# Fitting a helical minibinder to a response regulator

How can a small protein cover an exposed hydrophobic patch while accommodating the charges around it? That is the problem posed by this site on a response regulator receiver domain-containing protein from Tahibacter, where valines and leucines lie beside aspartates, an arginine and a histidine.

Target sequence: MKFTLLAEEGSRSSGGASPENHRVLLVEDQPDVARVTALGLAHLGVEVRVAATGSAALEQALAFRPTLVLLDLDLPDFNGHEVARRLRAQREFDAVWLVALTSWNTPDMRQRSVEAGMVEHLAKPIDLDVLARLLARLPRAFL

Starting binder, 63 residues long: NNPEESERERIRRSAYQIISQLIMLLRIFREEMKKQGSPEERRELRRRYAEIAISLLERLAAL

Predicted starting complex, target first:
């Protein structure tokens, strides 16, 4: 509930030129982690929305049409790999970058991420440099 | 969420995540302060980031 309000308030760059056109859906159930990560993404110039559960992520992806999904694998309602598989089952998300965030960065977990259609698997905690490098690698968004 | 993770390991992991979030927050704050705003804008930035930092520290202390 309160995450949804944070996402609506904290996701927009302030006036001026912004980077063309990435929309990031951050899927993270811990409010404090989501708040700071969203501030980092906004500082880097992208539009951000936050989903606190896997079911909220699936719903918000359809409305928000993200170009990147940062997906915590440790969600309260589903396995984050299941969220990724459900997104990839829909053709409108074929080109979206799905990026896993996890405390468990083992080869087995990375392989499961690849099998779920994710393009990157990142260990938590994540920092601003990692976010910036990830964003710099995204293809130009075409709206 | 790992059923084999002990409570002690969970607390340690949570602490590391909170500390990392504090580090990221302070770095963003430093970069935002470089943008040279009005005195009111700088005060609001300090207030907002202090509020978030206090929240993170309170959570760290509660572990």
């Amino acid at each position: 509930m309160k995450f949804t309000l944070l996402a609506e308030e904290g996701s927009r760059s302030s006036g001026g030129a912004s980077p063309e056109n990435h929309r990031v859906l951050l899927v993270e159930d811990q409010p404090d982690v989501a708040r700071v990560t969203a501030l980092g993404l906004a500082h880097l110039g992208v539009e951000v929305r936050v989903a606190a559960t896997g079911s909220a992520a699936l719903e918000q992806a359809l409305a928000f049409r993200p170009t990147l999904v940062l997906l915590d694998l440790d969600l309260p309602d589903f396995n984050g790999h299941e969220v990724a598989r459900r997104l990839r089952a829909q053709r409108e998300f074929d080109a979206v970058w799905l990026v896993a965030l996890t405390s468990w960065n083992t080869p087995d977990m990375r392989q499961r991420s690849v099998e779920a259609g994710m393009v990157e698997h990142l260990a938590k905690p994540i920092d601003l440099d990692v976010l910036a490098r990830l964003l710099a690698r995204l293809p130009r968004a075409f709206l | 969420n790992n059923p084999e993770e002990s409570e002690r390991e969970r607390i340690r992991r949570s602490a590391y995540q909170i500390i990392s979030q504090l580090i990221m927050l302070l770095r963003i704050f430093r970069e935002e302060m470089k943008k040279q705003g009005s005195p009111e804008e700088r005060r609001e930035l300090r207030r907002r980031y202090a509020e978030i930092a206090i929240s993170l520290l309170e959570r760290l202390a509660a572990l």

All structures and outcomes here come from computer prediction rather than measurement. Each step applies substitutions to the baseline, the best binder so far.

## Step 1

Problem: What does Y16R+R27H+E31A, all in the binder's first helix, do?

Solution: The variant is predicted to bind far worse and is dropped. Binder Arg27 forms a salt bridge with target Asp129 and lies against target Leu128; the shorter histidine loses the bridge and only grazes the leucine. Binder Ile28 also leaves that leucine, and Ala31 hardly reaches target His43. These losses plausibly add up.

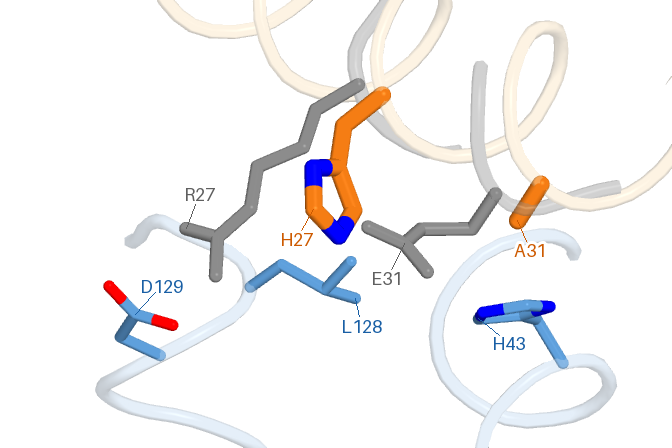
R27H+E31A beside target His43, Leu128 and Asp129, with old side chains gray, new ones orange and target residues blue. In every panel, a dashed line is a polar contact in that particular model; the text goes by what most predictions agree on, which may be fewer bonds.

## Step 2

Problem: How does M24H+I52D, making a residue in each helix polar, fare?

Solution: It comes out far behind in the prediction, with no reliable bound arrangement. In the baseline, which stays, binder Met24 rests on target Val36 and Asp127, and binder Ile52 on target Arg35. Losing nonpolar surface probably costs more than an aspartate near that arginine could repay.

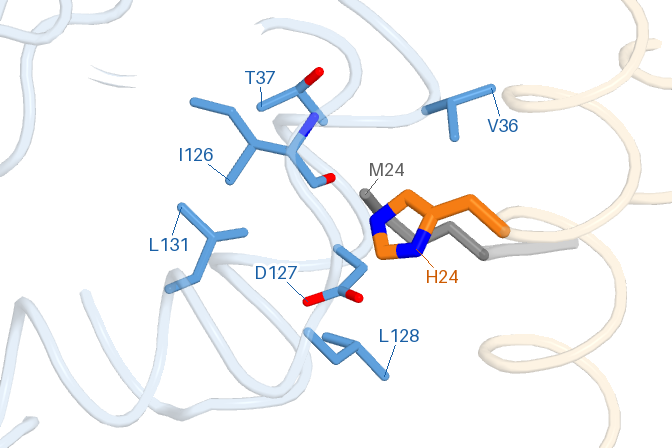
M24H among target Val36, Ile126, Asp127 and Leu128.

## Step 3

Problem: What follows from N1D+I52F, at the binder's N-terminus and in its second helix?

Solution: The pair is computed to be strongly unfavorable and is discarded. The variant's placement is uncertain, so only the old contacts offer clues. Binder Asn1 merely brushes target Asp74, whereas binder Ile52 sits against target Arg35, where a rigid aromatic ring may not fit.

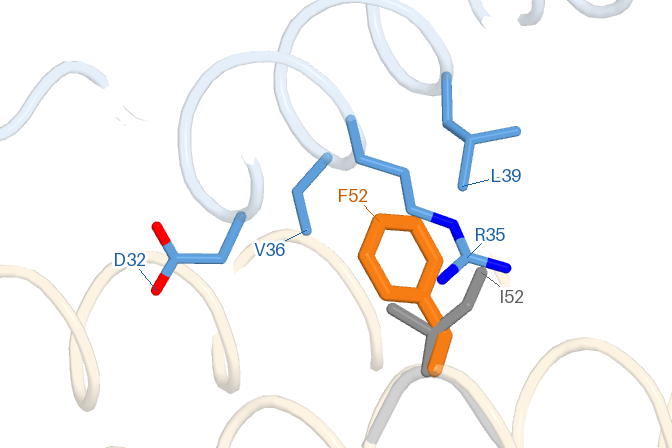
I52F overlaid on the baseline's pose, with target Asp32, Arg35, Val36 and Leu39.

## Step 4

Problem: N1R+I28P changes the N-terminus and the first helix. What is the effect?

Solution: It is predicted to diminish binding greatly, so the baseline stands. Binder Ile28 nestles among target Leu39, Gly40, His43 and Leu128. Proline has less reach and lacks the backbone NH that a helix needs, which could explain why no convincing complex emerges.

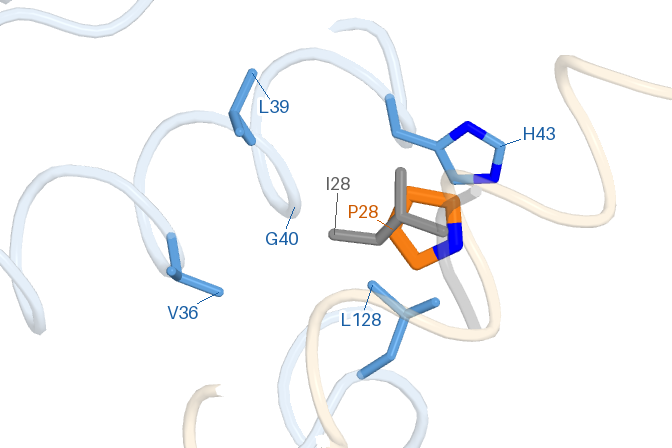
I28P overlaid on the baseline's pose, with target Leu39, Gly40, His43 and Leu128.

## Step 5

Problem: What does E32S+R48K, with a substitution in each helix, do?

Solution: Predicted binding is about the same, and the baseline is kept. Binder Ser32 loses the glutamate's hydrogen bond to target His43, while binder Lys48, like the arginine, skims target Leu39. Target Asp32 trades its salt bridge with binder Arg59 for a hydrogen bond with binder Ser55. The bond to the histidine appears dispensable.

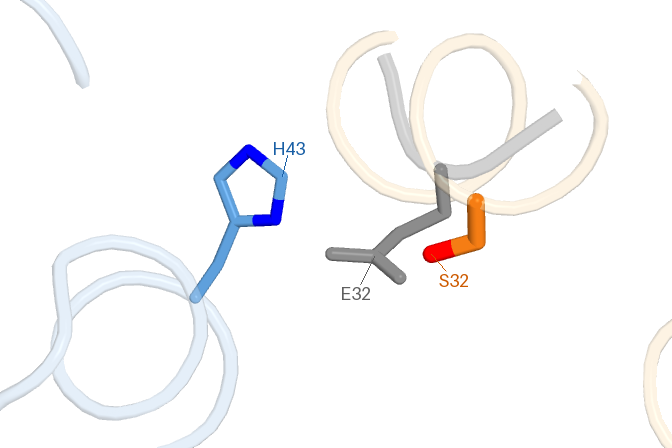
E32S beside target His43.

## Step 6

Problem: Y16H+R48E shrinks a ring in the first helix and reverses a charge in the second. How does it fare?

Solution: It is predicted to bind better and becomes the baseline. Binder His16 settles against target Pro125, which the tyrosine only grazes, and binder Glu48 forms a salt bridge with target Arg35. Both ring packing and charge pairing could help, and their contributions cannot be separated.

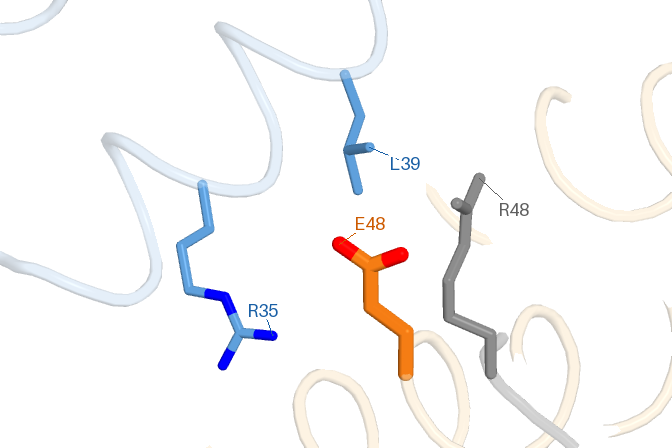
R48E with target Arg35 and Leu39.

## Step 7

Problem: What results from Y49W+R59F in the second helix?

Solution: The variant is predicted to bind more weakly and is set aside. Binder Trp49 loses the tyrosine's contact with target Leu39, and the uncharged binder Phe59 cannot keep the salt bridge to target Asp32. New contacts elsewhere, including binder Met24 with target Leu131, apparently do not compensate.

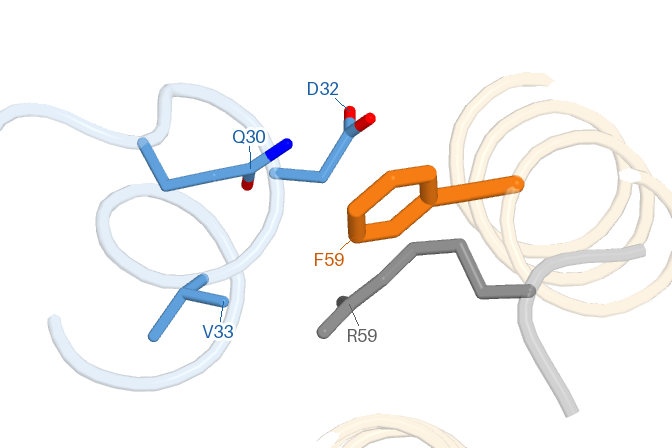
R59F near target Gln30, Asp32 and Val33.

## Step 8

Problem: I28N+L56K replaces a branched hydrophobic residue in each helix. What happens?

Solution: It is computed to be highly unfavorable and is not kept. No dependable bound position is found. In the baseline, binder Leu56 leans on target Asp32, and binder Ile28 meets target Leu39 and Leu128. An asparagine among those leucines would probably shed water without finding hydrogen-bond partners.

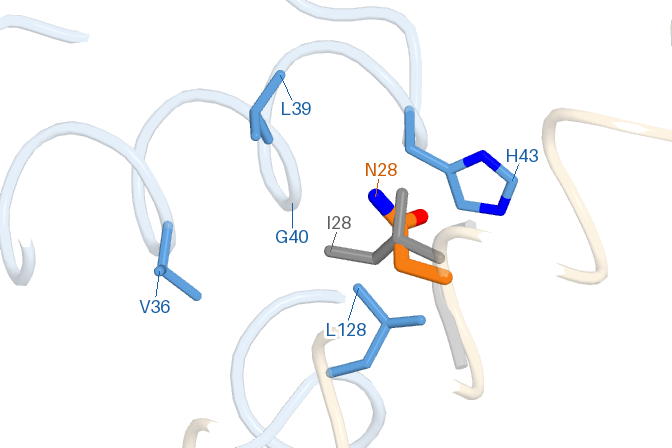
I28N overlaid on the baseline's pose, with target Leu39, Gly40, His43 and Leu128.

## Step 9

Problem: How does M24Y+E32T, in the first helix, compare with the baseline?

Solution: It is predicted to bind much worse, with its docking unresolved, and is dropped. Binder Glu32 hydrogen-bonds to target His43, but step 5 suggests that bond can be spared. Suspicion therefore falls on replacing binder Met24, whose flexible chain fits against target Val36, Asp127 and Leu128 as a ring may not.

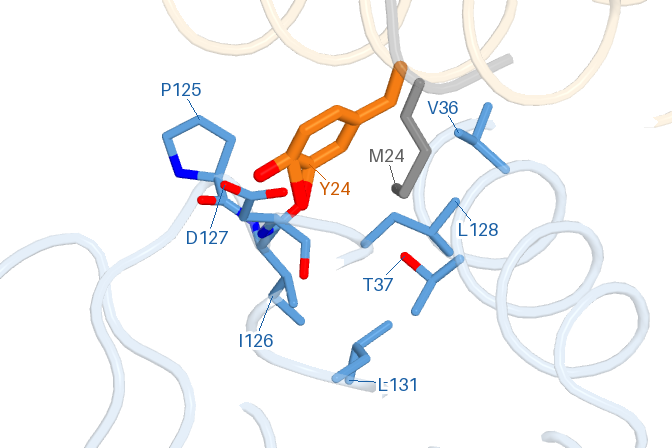
M24Y among target Val36, Ile126, Asp127 and Leu128.

## Step 10

Problem: What comes of L25V+Y49M, which places a nonpolar side chain in each helix?

Solution: It comes out behind in the prediction, leaving the baseline in place. Binder Val25 still meets target Val36, binder Met49 still meets target Leu39, and binder Glu51 even gains a salt bridge to target Arg35. The contacts do not explain the decline.

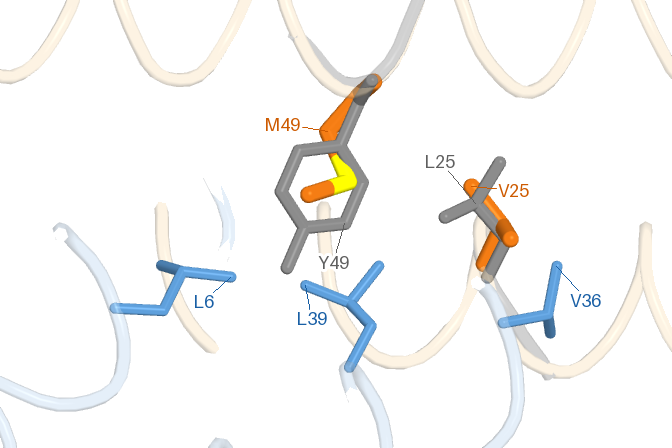
L25V+Y49M with target Leu6, Val36 and Leu39, the old binder overlaid on the new pose.

## Step 11

Problem: S20G+Q21S+E31L trims two side chains and removes a charge in the first helix. What is the result?

Solution: The set is predicted to boost binding and is carried forward. Binder Gly20 now scarcely reaches target Pro125, and binder Ser21 only brushes target Val33 and Val36. Binder Leu31 lies against target His43, as the glutamate does. A nonpolar neighbor may suit that ring, but the contacts give no clear reason for the gain.

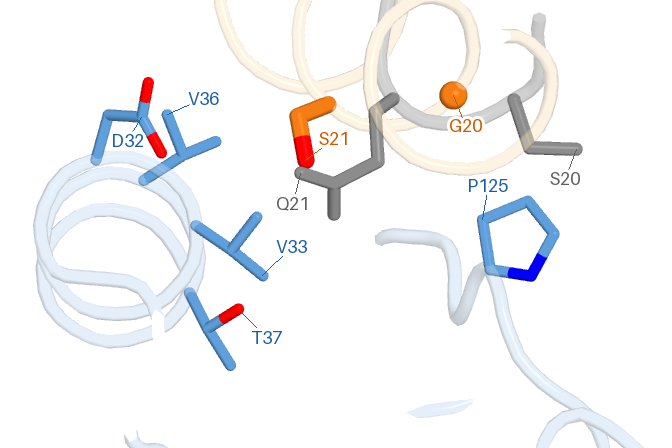
S20G+Q21S near target Val33, Val36 and Pro125.

## Step 12

Problem: What does Q17I+E58R, in the first and second helices respectively, do?

Solution: This variant is predicted to bind more tightly and becomes the baseline. Binder Ile17 gives up the glutamine's hydrogen bond to target Ser103 but stays against target Lys124, whose hydrocarbon stem may favor a nonpolar partner. Binder position 58 makes no lasting target contact before or after, though its charge reversal could act indirectly.

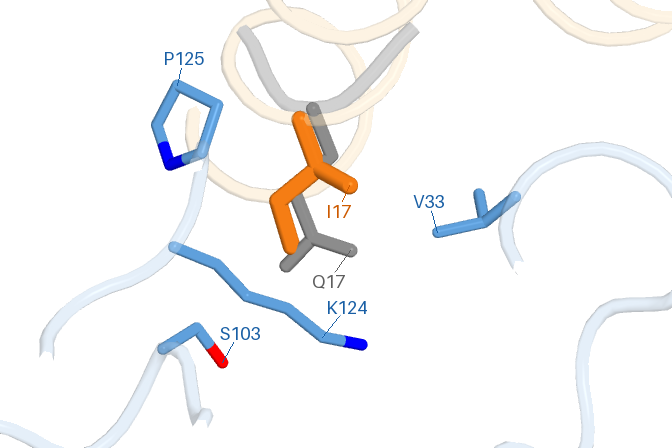
Q17I with target Val33, Ser103, Lys124 and Pro125.

## Step 13

Problem: How does E5D+H16M+S21Y, spanning the opening loop and first helix, fare?

Solution: It comes out roughly level in the prediction and is not adopted. Binder Tyr21 spreads across target Val33, Val36, Lys124, Pro125 and Ile126. Meanwhile, binder Asp5 loses contact with target Trp104, and binder Met16 only skims target Pro125. The gains and losses may cancel.

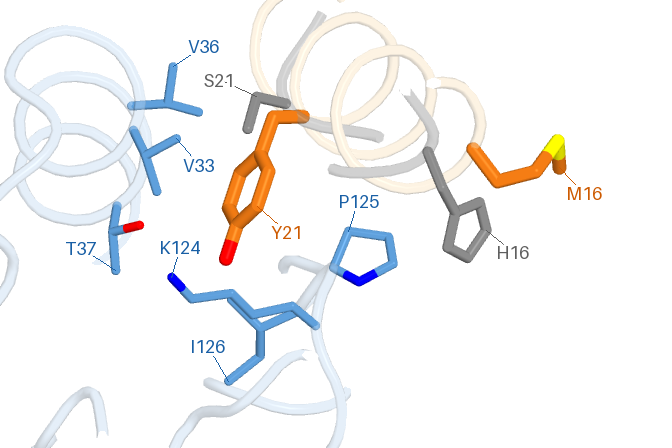
H16M+S21Y with target Val33, Val36, Lys124, Pro125 and Ile126.

## Step 14

Problem: N2P+H16Y+I28K alters the opening loop and first helix. What follows?

Solution: The combination is computed to be strongly unfavorable and is discarded. Binder Lys28 lies against target His43, leaving the isoleucine's seat on target Leu39, Gly40 and Leu128, which probably disfavors a charge. Binder Tyr16 also slackens against target Pro125, and binder Glu32 loses its hydrogen bond. Gains such as binder Pro2 meeting target Trp104 seem insufficient.

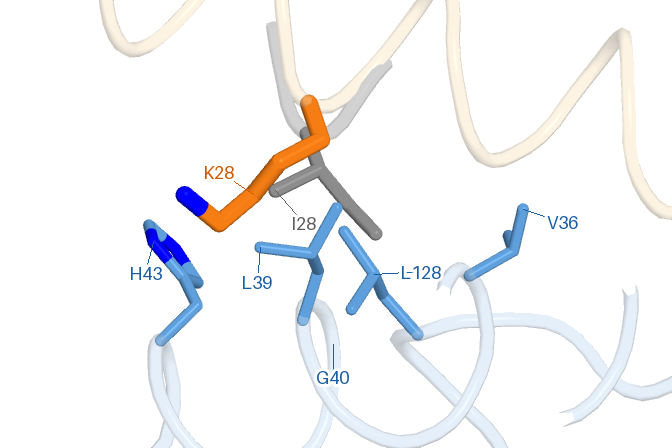
I28K among target Leu39, Gly40, His43 and Leu128.

## Step 15

Problem: What is the effect of R13K+R27L+E32T along the first helix?

Solution: It is predicted to diminish binding, and the baseline stays. Binder Lys13 loses the arginine's hydrogen bond to target Ser103 and its contact with target Trp104, while binder Thr32 releases target His43. Binder Leu27 still touches target Leu128 but cannot pair with target Asp129. That missing salt bridge, shared with step 1, is a plausible cause.

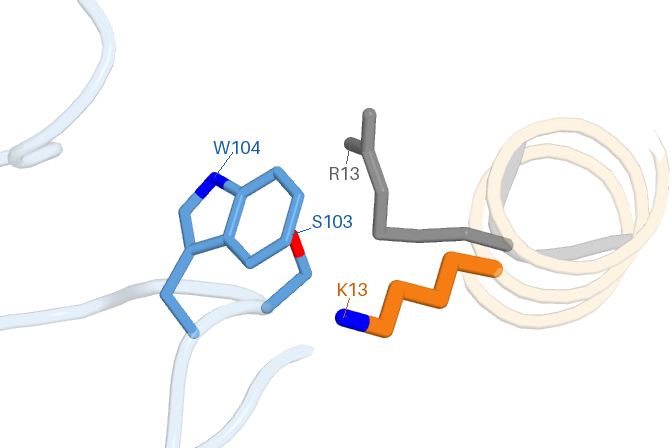
R13K beside target Ser103 and Trp104.

## Step 16

Problem: I17M+I52R replaces an isoleucine in each helix. How does it compare?

Solution: The variant is predicted to bind far more weakly and is dropped. Binder Met17 keeps target Lys124 and adds target Pro125, but binder Arg52 brings a positive charge close to target Arg35. Repulsion is the likely culprit, perhaps compounded by binder Arg13 leaving target Trp104 and binder Met24 leaving target Leu128.

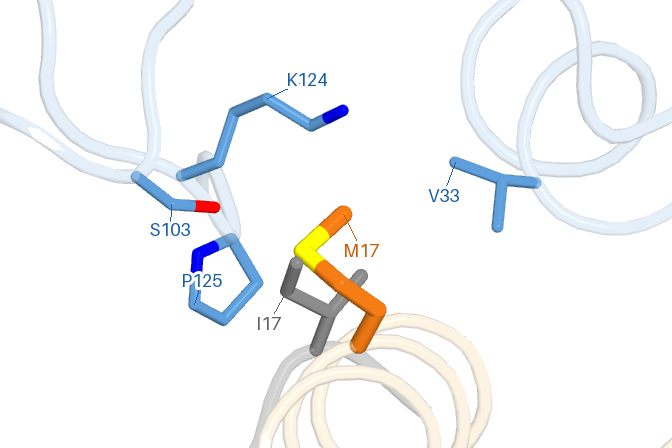
I17M with target Val33, Ser103, Lys124 and Pro125.

## Step 17

Problem: What does M24I+R27F+R59M, spread over both helices, do?

Solution: It comes out far behind in the prediction and is not kept. Binder Phe27 and Met59 still touch the target but forfeit the salt bridges to its Asp129 and Asp32. Binder Ile24, shorter than methionine, no longer reaches target Ile126 or Leu128. Lost charge pairing and lost packing may both contribute.

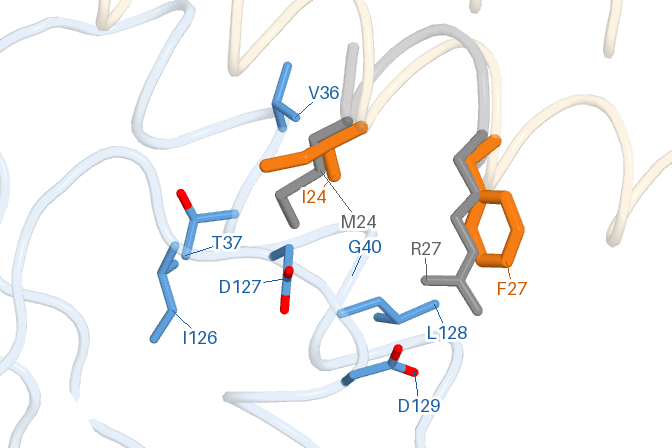
M24I+R27F with target Val36, Ile126, Leu128 and Asp129.

## Step 18

Problem: What results from N2V+R13K+L25A in the opening loop and first helix?

Solution: Computed binding is essentially unchanged, so the baseline remains. Binder Val2 gains contact with target Asp74 and Trp104, possibly offsetting the looser hold of binder Lys13 on target Ser103 and Trp104. Binder Ala25 still reaches target Val36. Tolerance of R13K here strengthens the suspicion about R27L in step 15.

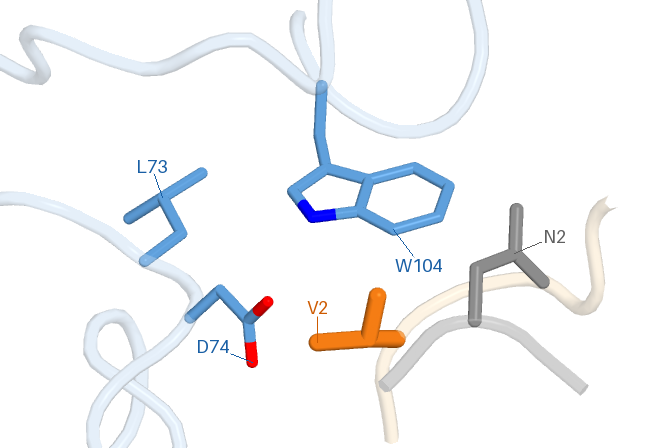
N2V with target Leu73, Asp74 and Trp104, the old binder overlaid on the new pose.

## Step 19

Problem: H16E+E48L adds an acid to the first helix and removes one from the second. What happens?

Solution: The pair is computed to be about neutral and is not adopted. Binder Glu16 only grazes target Pro125, and binder Leu48 loses the salt bridge to target Arg35. New contacts of binder Ile17 with target Val33 and binder Ser21 with target Val36 may compensate, so the contacts gained in step 6 look replaceable.

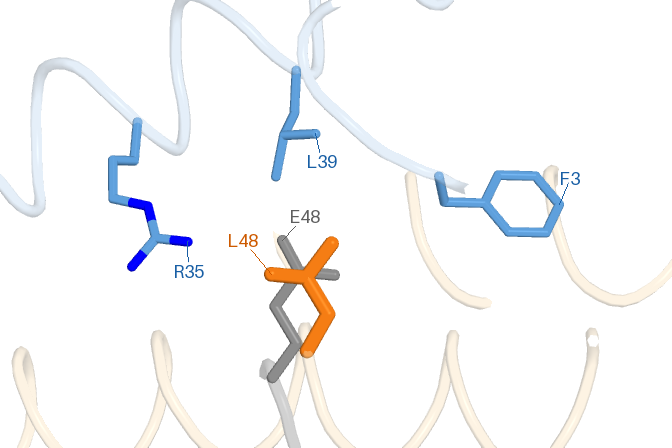
E48L near target Phe3, Arg35 and Leu39.

## What this target wants

The best design is the baseline from step 12, which carries Y16H+Q17I+S20G+Q21S+E31L+R48E+E58R. It is predicted to bind far better than the starting binder, with a confidently modelled interface.

Final sequence: NNPEESERERIRRSAHIIIGSLIMLLRIFRLEMKKQGSPEERRELRREYAEIAISLLRRLAAL

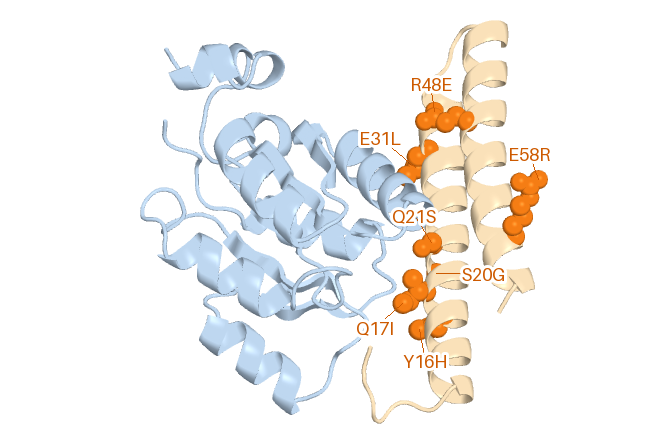
The final complex, with the target pale blue, the binder pale orange and side chains that differ from the start as orange spheres.

The predictions favor a nonpolar center flanked by complementary charges, although every step combines substitutions, so individual roles are inferred. The center appears to rest on flexible binder Met24 against target Val36 and Ile126 through Leu128, branched binder Ile28 against target Leu39, Gly40 and Leu128, and binder Ile52 alongside target Arg35. At the edges, binder Arg27 and Arg59 pair with target Asp129 and Asp32. Every variant that replaces any of these binder residues is predicted to bind worse.

The favored design also sets binder Ile17 against target Lys124, binder Leu31 against target His43 and binder Tyr49 against target Leu39. Binder positions 13, 16, 21, 32 and 48 look more forgiving, and extra contacts alone do not ensure a predicted gain. The predictions argue against rings or a shorter branched chain at binder position 24, proline or polar groups at 28, charges or an aromatic ring at 52, and the loss of either arginine that meets a target aspartate.